# Reading a minibinder interface on a thioesterase domain

A tyrosine sits in an arginine-rich loop of the target, a thioesterase domain-containing protein from Actinomycetes. A 79-residue minibinder is modelled against this loop and its surroundings. Every structure and outcome here is a computer prediction, with no laboratory measurement behind it.

Target: MGTRPDASAVVYAFGEAGTGAAAWKGFRAGLGEQAEVRAIRLPGRESRYNERPVSSVREHLDDLADDLAALVDGDERPYVLVGLCVGSLSAFELARFLTVRDGHRPGGLVVGQQRAPAELPGDAAPVHTYSKEEFRAWCEEYLRDRPQLATPATLDFFAPMLQADFSLVPTYRYAPSPLLSCAVTAVCDDEGAEYTRGWADITEGAFRLRCQADHVTVDSLIAPTVDQIAQQGRL

Starting binder: MSEELIDEILKEIKKFFKEFNKDDEKNKIDKKFYTEDDDDDPSELFDELFDFPLNPEDPEEFLELLKKLLKKLKEKRKK

Structure prediction before any mutation:
Amino acid sequence: MGTRPDASAVVYAFGEAGTGAAAWKGFRAGLGEQAEVRAIRLPGRESRYNERPVSSVREHLDDLADDLAALVDGDERPYVLVGLCVGSLSAFELARFLTVRDGHRPGGLVVGQQRAPAELPGDAAPVHTYSKEEFRAWCEEYLRDRPQLATPATLDFFAPMLQADFSLVPTYRYAPSPLLSCAVTAVCDDEGAEYTRGWADITEGAFRLRCQADHVTVDSLIAPTVDQIAQQGRL
Amino acid sequence: MSEELIDEILKEIKKFFKEFNKDDEKNKIDKKFYTEDDDDDPSELFDELFDFPLNPEDPEEFLELLKKLLKKLKEKRKK
Repeated sequence: MGTRPDASAVVYAFGEAGTGAAAWKGFRAGLGEQAEVRAIRLPGRESRYNERPVSSVREHLDDLADDLAALVDGDERPYVLVGLCVGSLSAFELARFLTVRDGHRPGGLVVGQQRAPAELPGDAAPVHTYSKEEFRAWCEEYLRDRPQLATPATLDFFAPMLQADFSLVPTYRYAPSPLLSCAVTAVCDDEGAEYTRGWADITEGAFRLRCQADHVTVDSLIAPTVDQIAQQGRL
Repeated sequence: MSEELIDEILKEIKKFFKEFNKDDEKNKIDKKFYTEDDDDDPSELFDELFDFPLNPEDPEEFLELLKKLLKKLKEKRKK
């Protein structure tokens, strides 16, 4: 499982819709040797191609929660969960799951470019209700700058995965408890600040909002994650 | 024309994914994570190429990555 057994911390990372392994290369490099990064591969892609995709945060927890609990309980190192966009919701709900049980609790949560749970579903497109044809049309508008990805074969190859990934937000229903006890950092662009501040309400621990002018990417999460790890390494 | 080539390559990749995963006895938990622990593992090459379609910089680069993936898959199948 681990690729860096001498690392002092573990990071469990949850990507935005359509994210694969390449998105994490800069993030891994930015964390360096001090962290072992375990980025999540969802059902229905690559080596999990024959598995049914998850299309809600609840389904993601059904797939991963018990395995993640076993992994963290078998590892004495502190760990942090990190999520981008829709991955923020899975990271948050898994952090809640890990907090309330009798076991090794998360040391921190970093979320990026995602409305706070209480603000959802907001105006998210209800892609979970779309037919194949409706989703294709939605994707063509979403991908208007990349016409080669809009070909029928390309869309047929990736559409089930993409529709499932995008469905996590419109199907999400926030329950206000339980609260986390760990520190939470939320990262957003300037336009998202109003809808991101509510992440403060999901933890009893310290909360930090980081705004930036540019669009938030996986690389935007490097510095906040290093900060969370440094908090764990104060021995 | 290049759409037809992309279609054919994607069809072959899909076939390989189905056959590769059908016979895989790997640890089920290991499949749930992207790792960087083996340069020769074809699943890590698939991971890199699978992320590409959402962020291609140009169509020729996309085609070359698909051809590289298909070549690597055929090499593993021969073994």

Substitutions are always in the binder, and target residues are labelled as such. Each variant is built on the running best, initially the starting binder, and compared with it.

## Variant 1

Would I regret ordering I6E/D47H, going by predicted binding?

Result: No, predicted binding improves. In the first helix, I6 has no steady contact, whereas E6 hydrogen-bonds to target T154. In the second, D47 touches target A21 and lies near the negative charge of target E46. H47 rests on target A22 and A23 instead, plausibly relieving that repulsion. Either change could be responsible, and both carry forward.

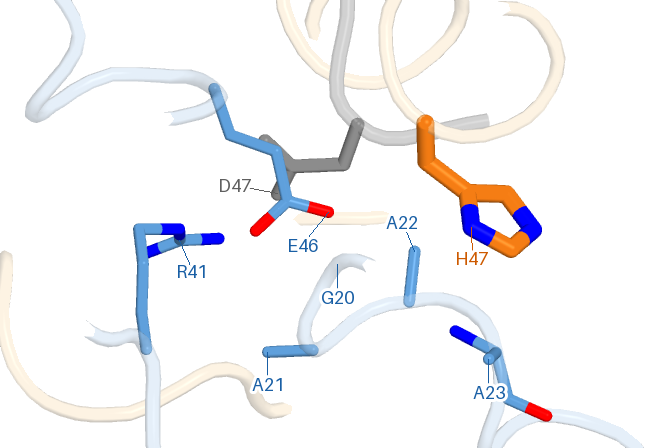
D47H near target A21, A22, A23 and E46, with the old side chain gray, the new one orange and target residues blue. Only one of the repeated predictions is pictured each time, with dashes for its possible hydrogen bonds; the text goes by what most predictions agree on, which may be fewer bonds.

## Variant 2

Is N21A/P42L/F46Y predicted to be favourable or unfavourable for binding?

Result: Favourable. Y46 keeps an aromatic ring against target E46, meets target R45, F158 and M161, and hydrogen-bonds to the backbone of target G18, which suggests that a polar-tipped ring suits this spot. L42 adds contact with target E46. Binder A21 trades a hydrogen bond to target S47 for packing on target S47 and Y49 and a backbone bond to target N50. All three carry forward.

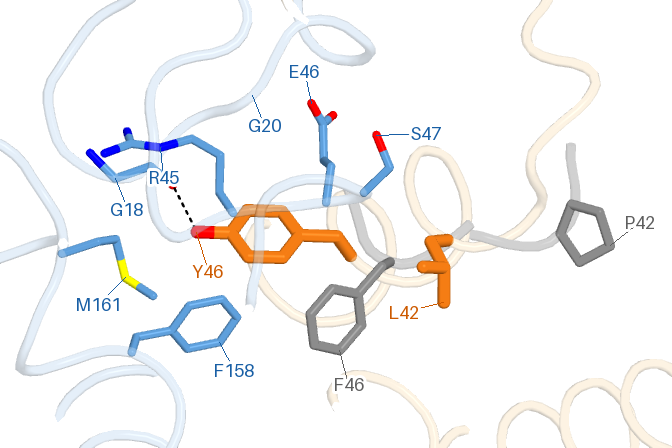
F46Y and P42L with target G18, R45, E46, F158 and M161.

## Variant 3

What happens to modelled binding with D30E/L42K?

Result: It likely goes down. Loop position 30 only grazes the target with either acid. K42 loses the leucine's contact with target E46 despite its complementary charge, and binder K14 and K18 leave target Y49. These losses may explain the decline.

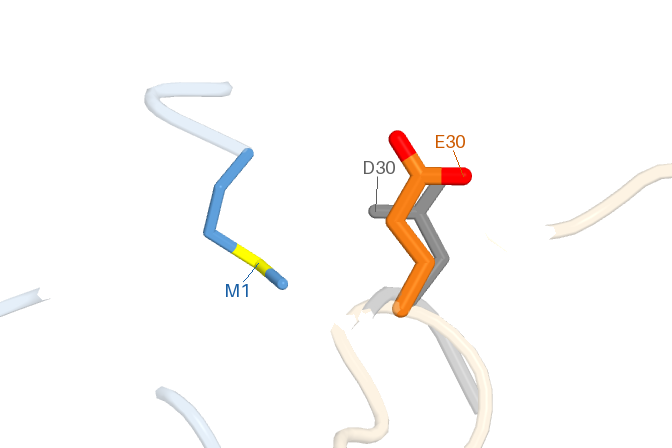
D30E beside target M1.

## Variant 4

Briefly: what does S43D/D51N do to predicted binding?

Result: It impairs it greatly. In the second helix, D43 replaces serine's hydrogen bond to target R41 with a salt bridge, but stops touching target E46. Neutral N51 loses the salt bridge to target R146, and binder K18 leaves target Y49 and N50. The cost cannot be assigned to one substitution.

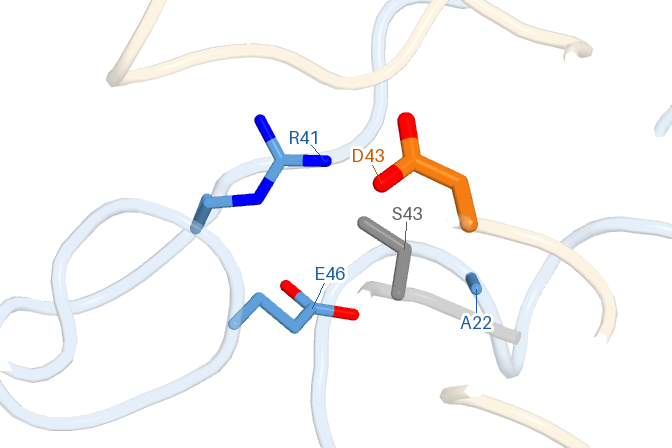
S43D with target A22, R41 and E46.

## Variant 5

How does L10Y/S43D affect modelled recognition of the target?

Result: Recognition suffers. L10 lies against target A153, while the bulkier Y10 meets target F157 instead. This time D43 makes no salt bridge and only brushes target A22. Binder K14 and K18 again leave target Y49, hinting that the first helix sits less well.

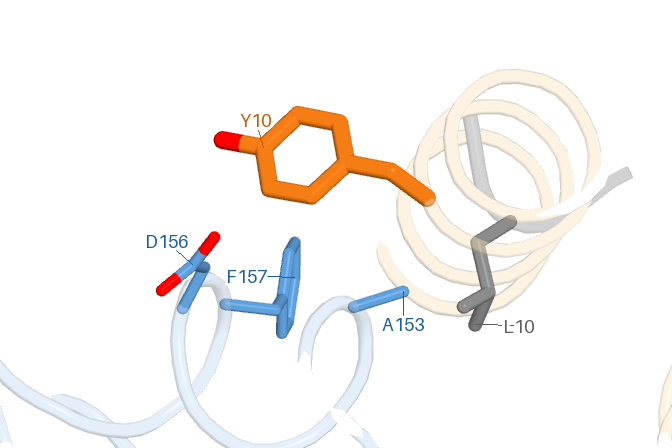
L10Y near target A153 and F157, with the old binder laid onto the new pose.

## Variant 6

Is K18R/K26E/S43K an order I would regret, on predicted binding?

Result: Probably; predicted binding gets much worse. R18 touches target N50 but lacks the lysine's backbone bond there and its contact with target Y49. E26 leaves target E51, and K43 leaves target R41 and E46. Like charges may push both away, although the binder's whole pose shifts, blurring the cause.

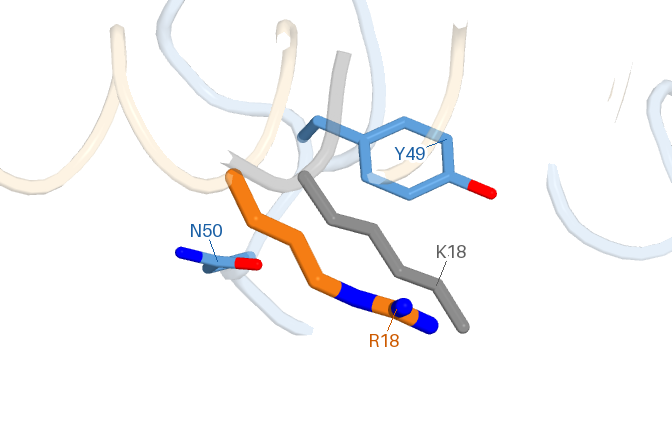
K18R beside target Y49 and N50.

## Variant 7

Is E36H/E44R favourable or unfavourable for computed binding?

Result: Neither; it looks neutral. Binder E36 touches target G2, which H36 merely skims. Reversing the charge at position 44 removes a salt bridge to target K25. That bridge appears dispensable here, and the running best stays.

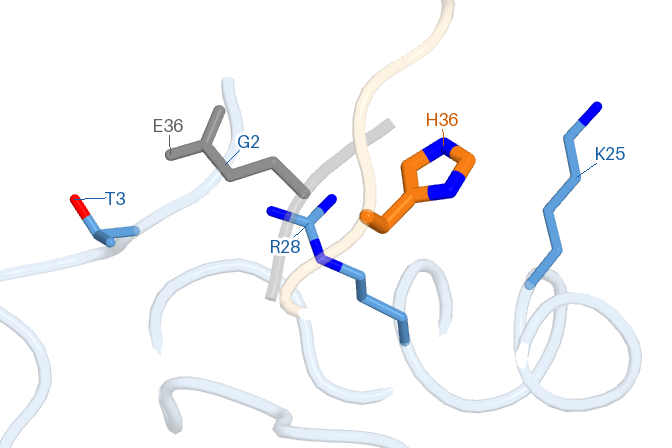
E36H near target G2, T3, K25 and R28.

## Variant 8

Which way does predicted binding move with K31L/Y34Q/S43D?

Result: It likely goes up. L31 keeps the backbone bond to target R41 and lies against target R48, where an uncharged side chain may fit better. Q34 stops packing on target R41 but preserves backbone bonds to target R28 and A39. D43 forms a salt bridge with target R41 and hydrogen bonds with target S47, despite nearby negative target E46.

S43D also appears in two poorer variants, so its value may depend on its companions. All three substitutions carry forward.

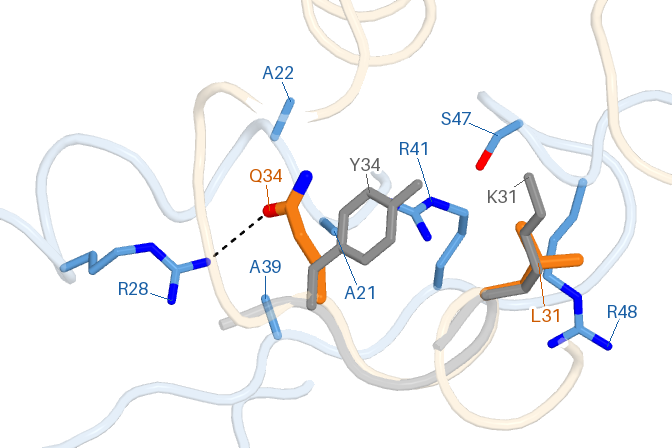
Y34Q and K31L with target R28, A39, R41 and R48.

## Variant 9

In short, what is the predicted effect of K18S/Y46M on binding?

Result: It impairs it. The short S18 gives up target Y49 and hardly reaches target N50. Y46 spans target R45, E46, F157, F158 and M161, whereas M46 retains only target E46. A flexible methionine may be a poor stand-in for the broad ring, though either loss could matter.

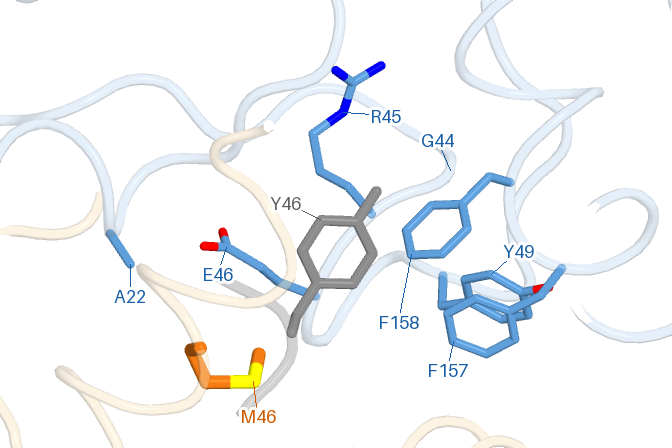
Y46M with target R45, E46, F157 and F158.

## Variant 10

What does L10Y/L49A/P53A mean for predicted recognition?

Result: Recognition suffers. Y10 touches target A153, as leucine does. Shortening binder L49 to alanine removes most of its hydrophobic contact with target F157 and F158. Loop residue A53 gains contact with target F158 and a backbone bond to target A150, apparently too little to compensate.

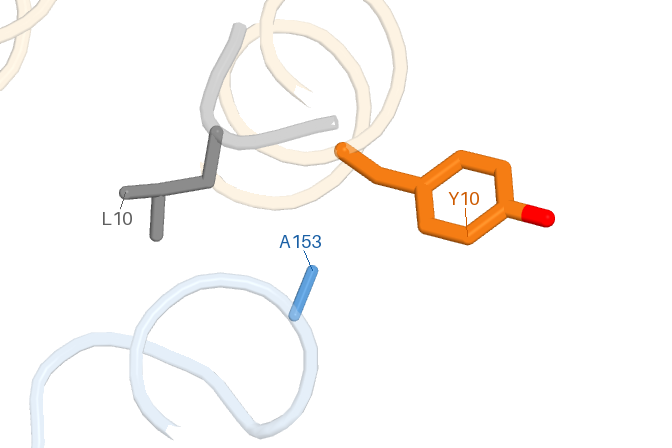
L10Y beside target A153, with the old binder laid onto the new pose.

## Variant 11

Would the binding prediction make me regret ordering K14E/T35S?

Result: No, predicted binding improves. E14 keeps the lysine's packing on target Y49 and F157 and adds a hydrogen bond to that tyrosine, whose hydroxyl is a natural partner for a carboxylate. In the loop, S35 exchanges contact with target M1 and R38 for backbone bonds to target T3 and R28. Either may help, and both carry forward.

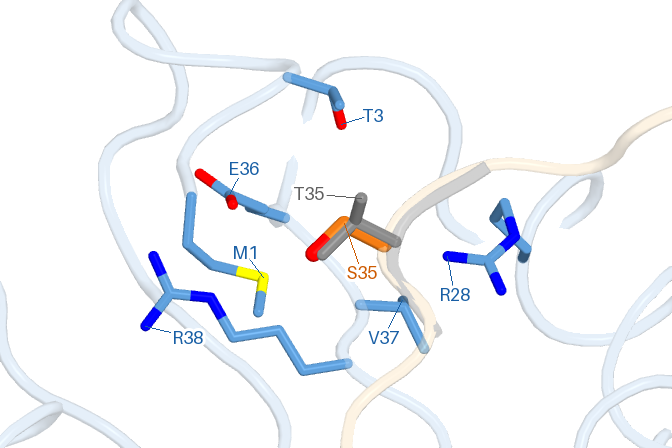
T35S with target M1, T3, R28 and R38.

## Variant 12

Does K32Q/F62Y look favourable or unfavourable for predicted binding?

Result: Unfavourable. Loop residue K32 forms salt bridges with target D63 and D67. Q32 keeps the backbone bond to target R41 and hydrogen-bonds to target D67, but cannot pair charges, a plausible cause of the decline. In the third helix, Y62 adds a hydrogen bond to target T154 where phenylalanine scarcely reaches.

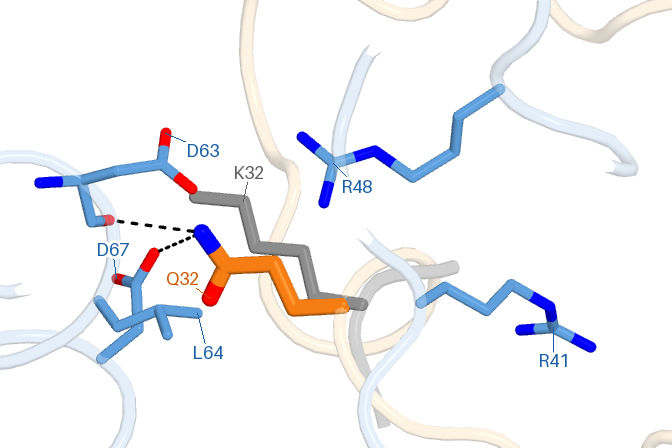
K32Q with target R41, R48, D63 and D67.

## Variant 13

What becomes of modelled binding with A21Q/F33Y/F52S?

Result: It likely drops sharply. Binder F33 nestles against target Y12, I40, L64, D67, L68 and L71. Y33 keeps only target I40 and L71 from that set and adds target R38, so a hydroxyl may suit this largely hydrophobic patch poorly. Q21 moves from target Y49 and N50 to target E51, and neighbouring binder K22 and D23 lose hydrogen bonds. S52 gives up only a glancing contact.

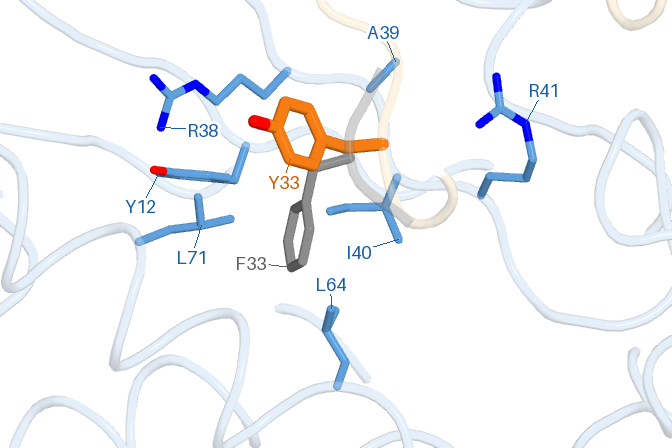
F33Y with target Y12, I40, L64 and L71.

## Variant 14

Briefly: F33I/D58N and predicted binding?

Result: No real effect. I33 keeps most of the phenylalanine's partners, including target Y12, I40, L68 and L71, suggesting that the patch can accept a nonaromatic hydrophobe. Loop position 58 has no steady contact either way. The running best stays.

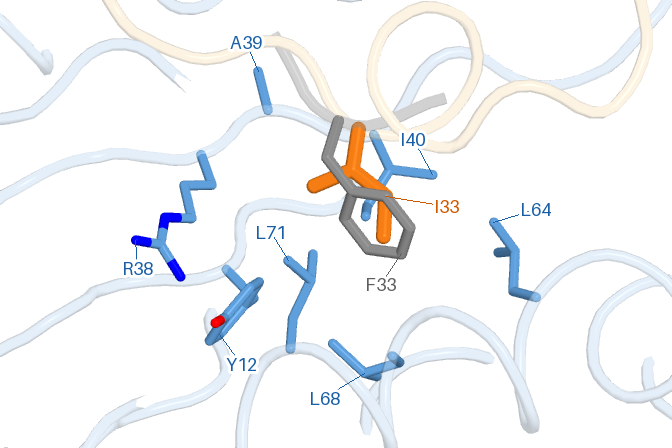
F33I with target Y12, I40, L68 and L71.

## Variant 15

How well is the binder predicted to recognise the target after K22E/P56S?

Result: Recognition suffers badly. Binder K22 lies against target S47 and shares a backbone hydrogen bond with it, while E22 only brushes target N50. Position 56 has no steady contact before or after, though removing proline may loosen its loop. Binder S35 and D37 also lose bonds to target R28, suggesting a wider disturbance.

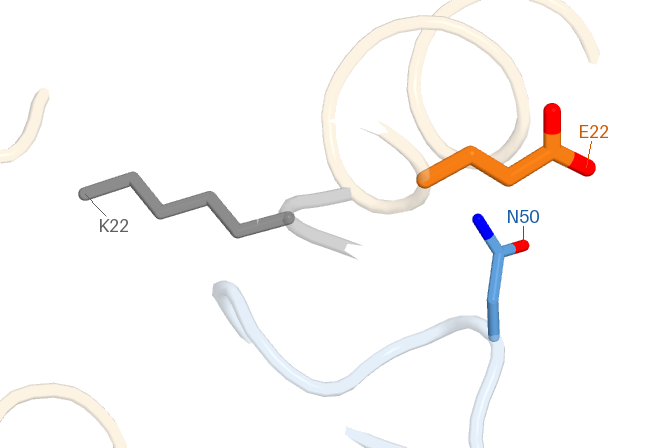
K22E near target N50, with the old binder laid onto the new pose.

## Variant 16

Judging by modelled binding, would I regret ordering E6L/F33I/F62L?

Result: Probably; modelled binding gets much worse. L6 settles against target T151, and L62 loses faint contacts with target T151 and T154. I33 now misses target Y12, D67 and L68. Because F33I is tolerated in variant 14, its companions or the combination may be responsible. The contacts do not readily explain so large a drop.

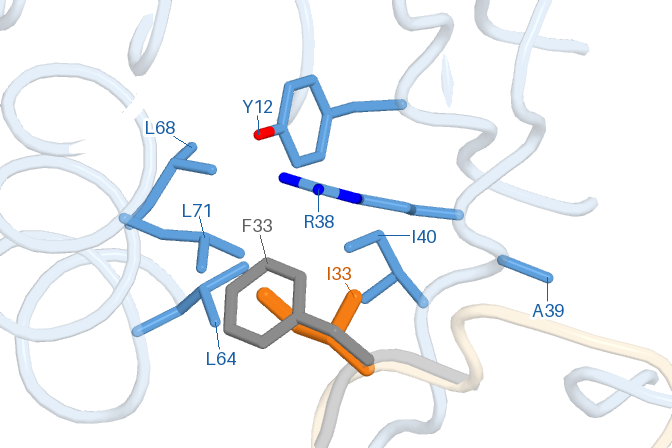
F33I with target Y12, I40, L64, L68 and L71.

## Variant 17

Is K28L/L49A expected to be favourable or unfavourable for binding?

Result: Strongly unfavourable. Loop position 28 has no steady contact with either side chain. A49 loses target F157 and F158, the pose shifts, and binder K22 and D23 release target S47 and N50. Together with variant 10, this suggests that the leucine helps seat the second helix, though neither variant isolates it.

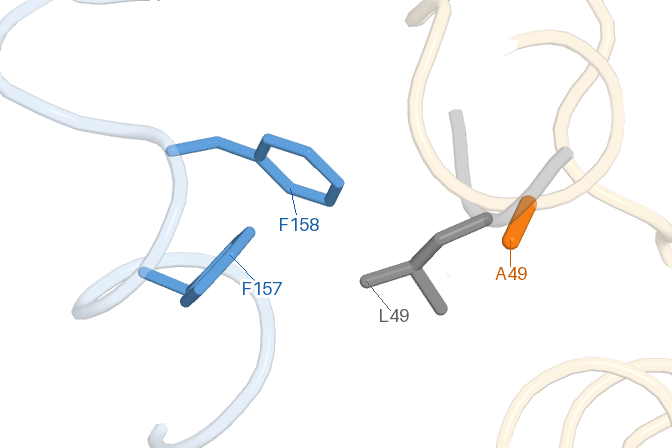
L49A beside target F157 and F158.

## The overall best

Variant 11 is the overall best, with a confidently modelled interface and predicted binding far better than at the start. It carries I6E/K14E/N21A/K31L/Y34Q/T35S/P42L/S43D/F46Y/D47H.

Final binder: MSEELEDEILKEIEKFFKEFAKDDEKNKIDLKFQSEDDDDDLDELYHELFDFPLNPEDPEEFLELLKKLLKKLKEKRKK

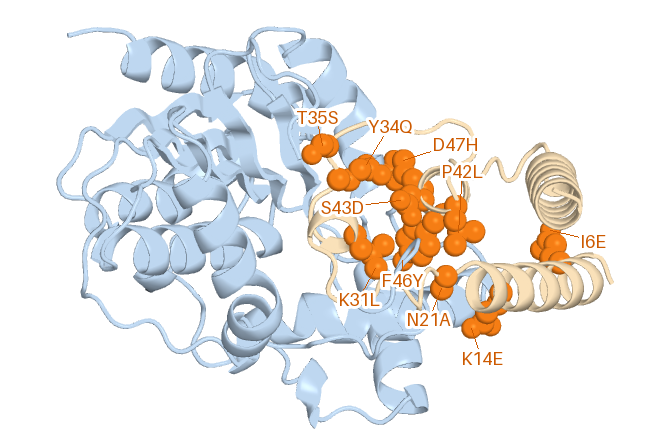
The final complex, with the target pale blue, the binder pale orange and side chains that differ from the start as orange spheres.

## What this target wants

Every variant combines substitutions, so preferences at single positions remain inferences.

Along the target loop holding Y49, the predictions favour binder E14 for hydrogen bonding, a long K18 for packing, a small residue at 21, and K22 against target S47.

In the binder's central loop, they favour uncharged L31 beside target R48, positive K32 facing target D63 and D67, and a hydrophobe at 33, with phenylalanine the safer choice. Backbone bonds from positions 31, 32, 34 and 35 tie this loop to the target.

In the second helix, they favour Y46 and L49 against the target's F157, F158 and M161 patch, and H47 in place of an acid near target E46. D43 can pair with target R41, but accompanies an improvement only alongside L31 and Q34.

The predictions argue against tyrosine at binder positions 10 or 33, replacing K18 or K22, neutralising K32, lysine at 42 or 43, and shrinking Y46 or L49.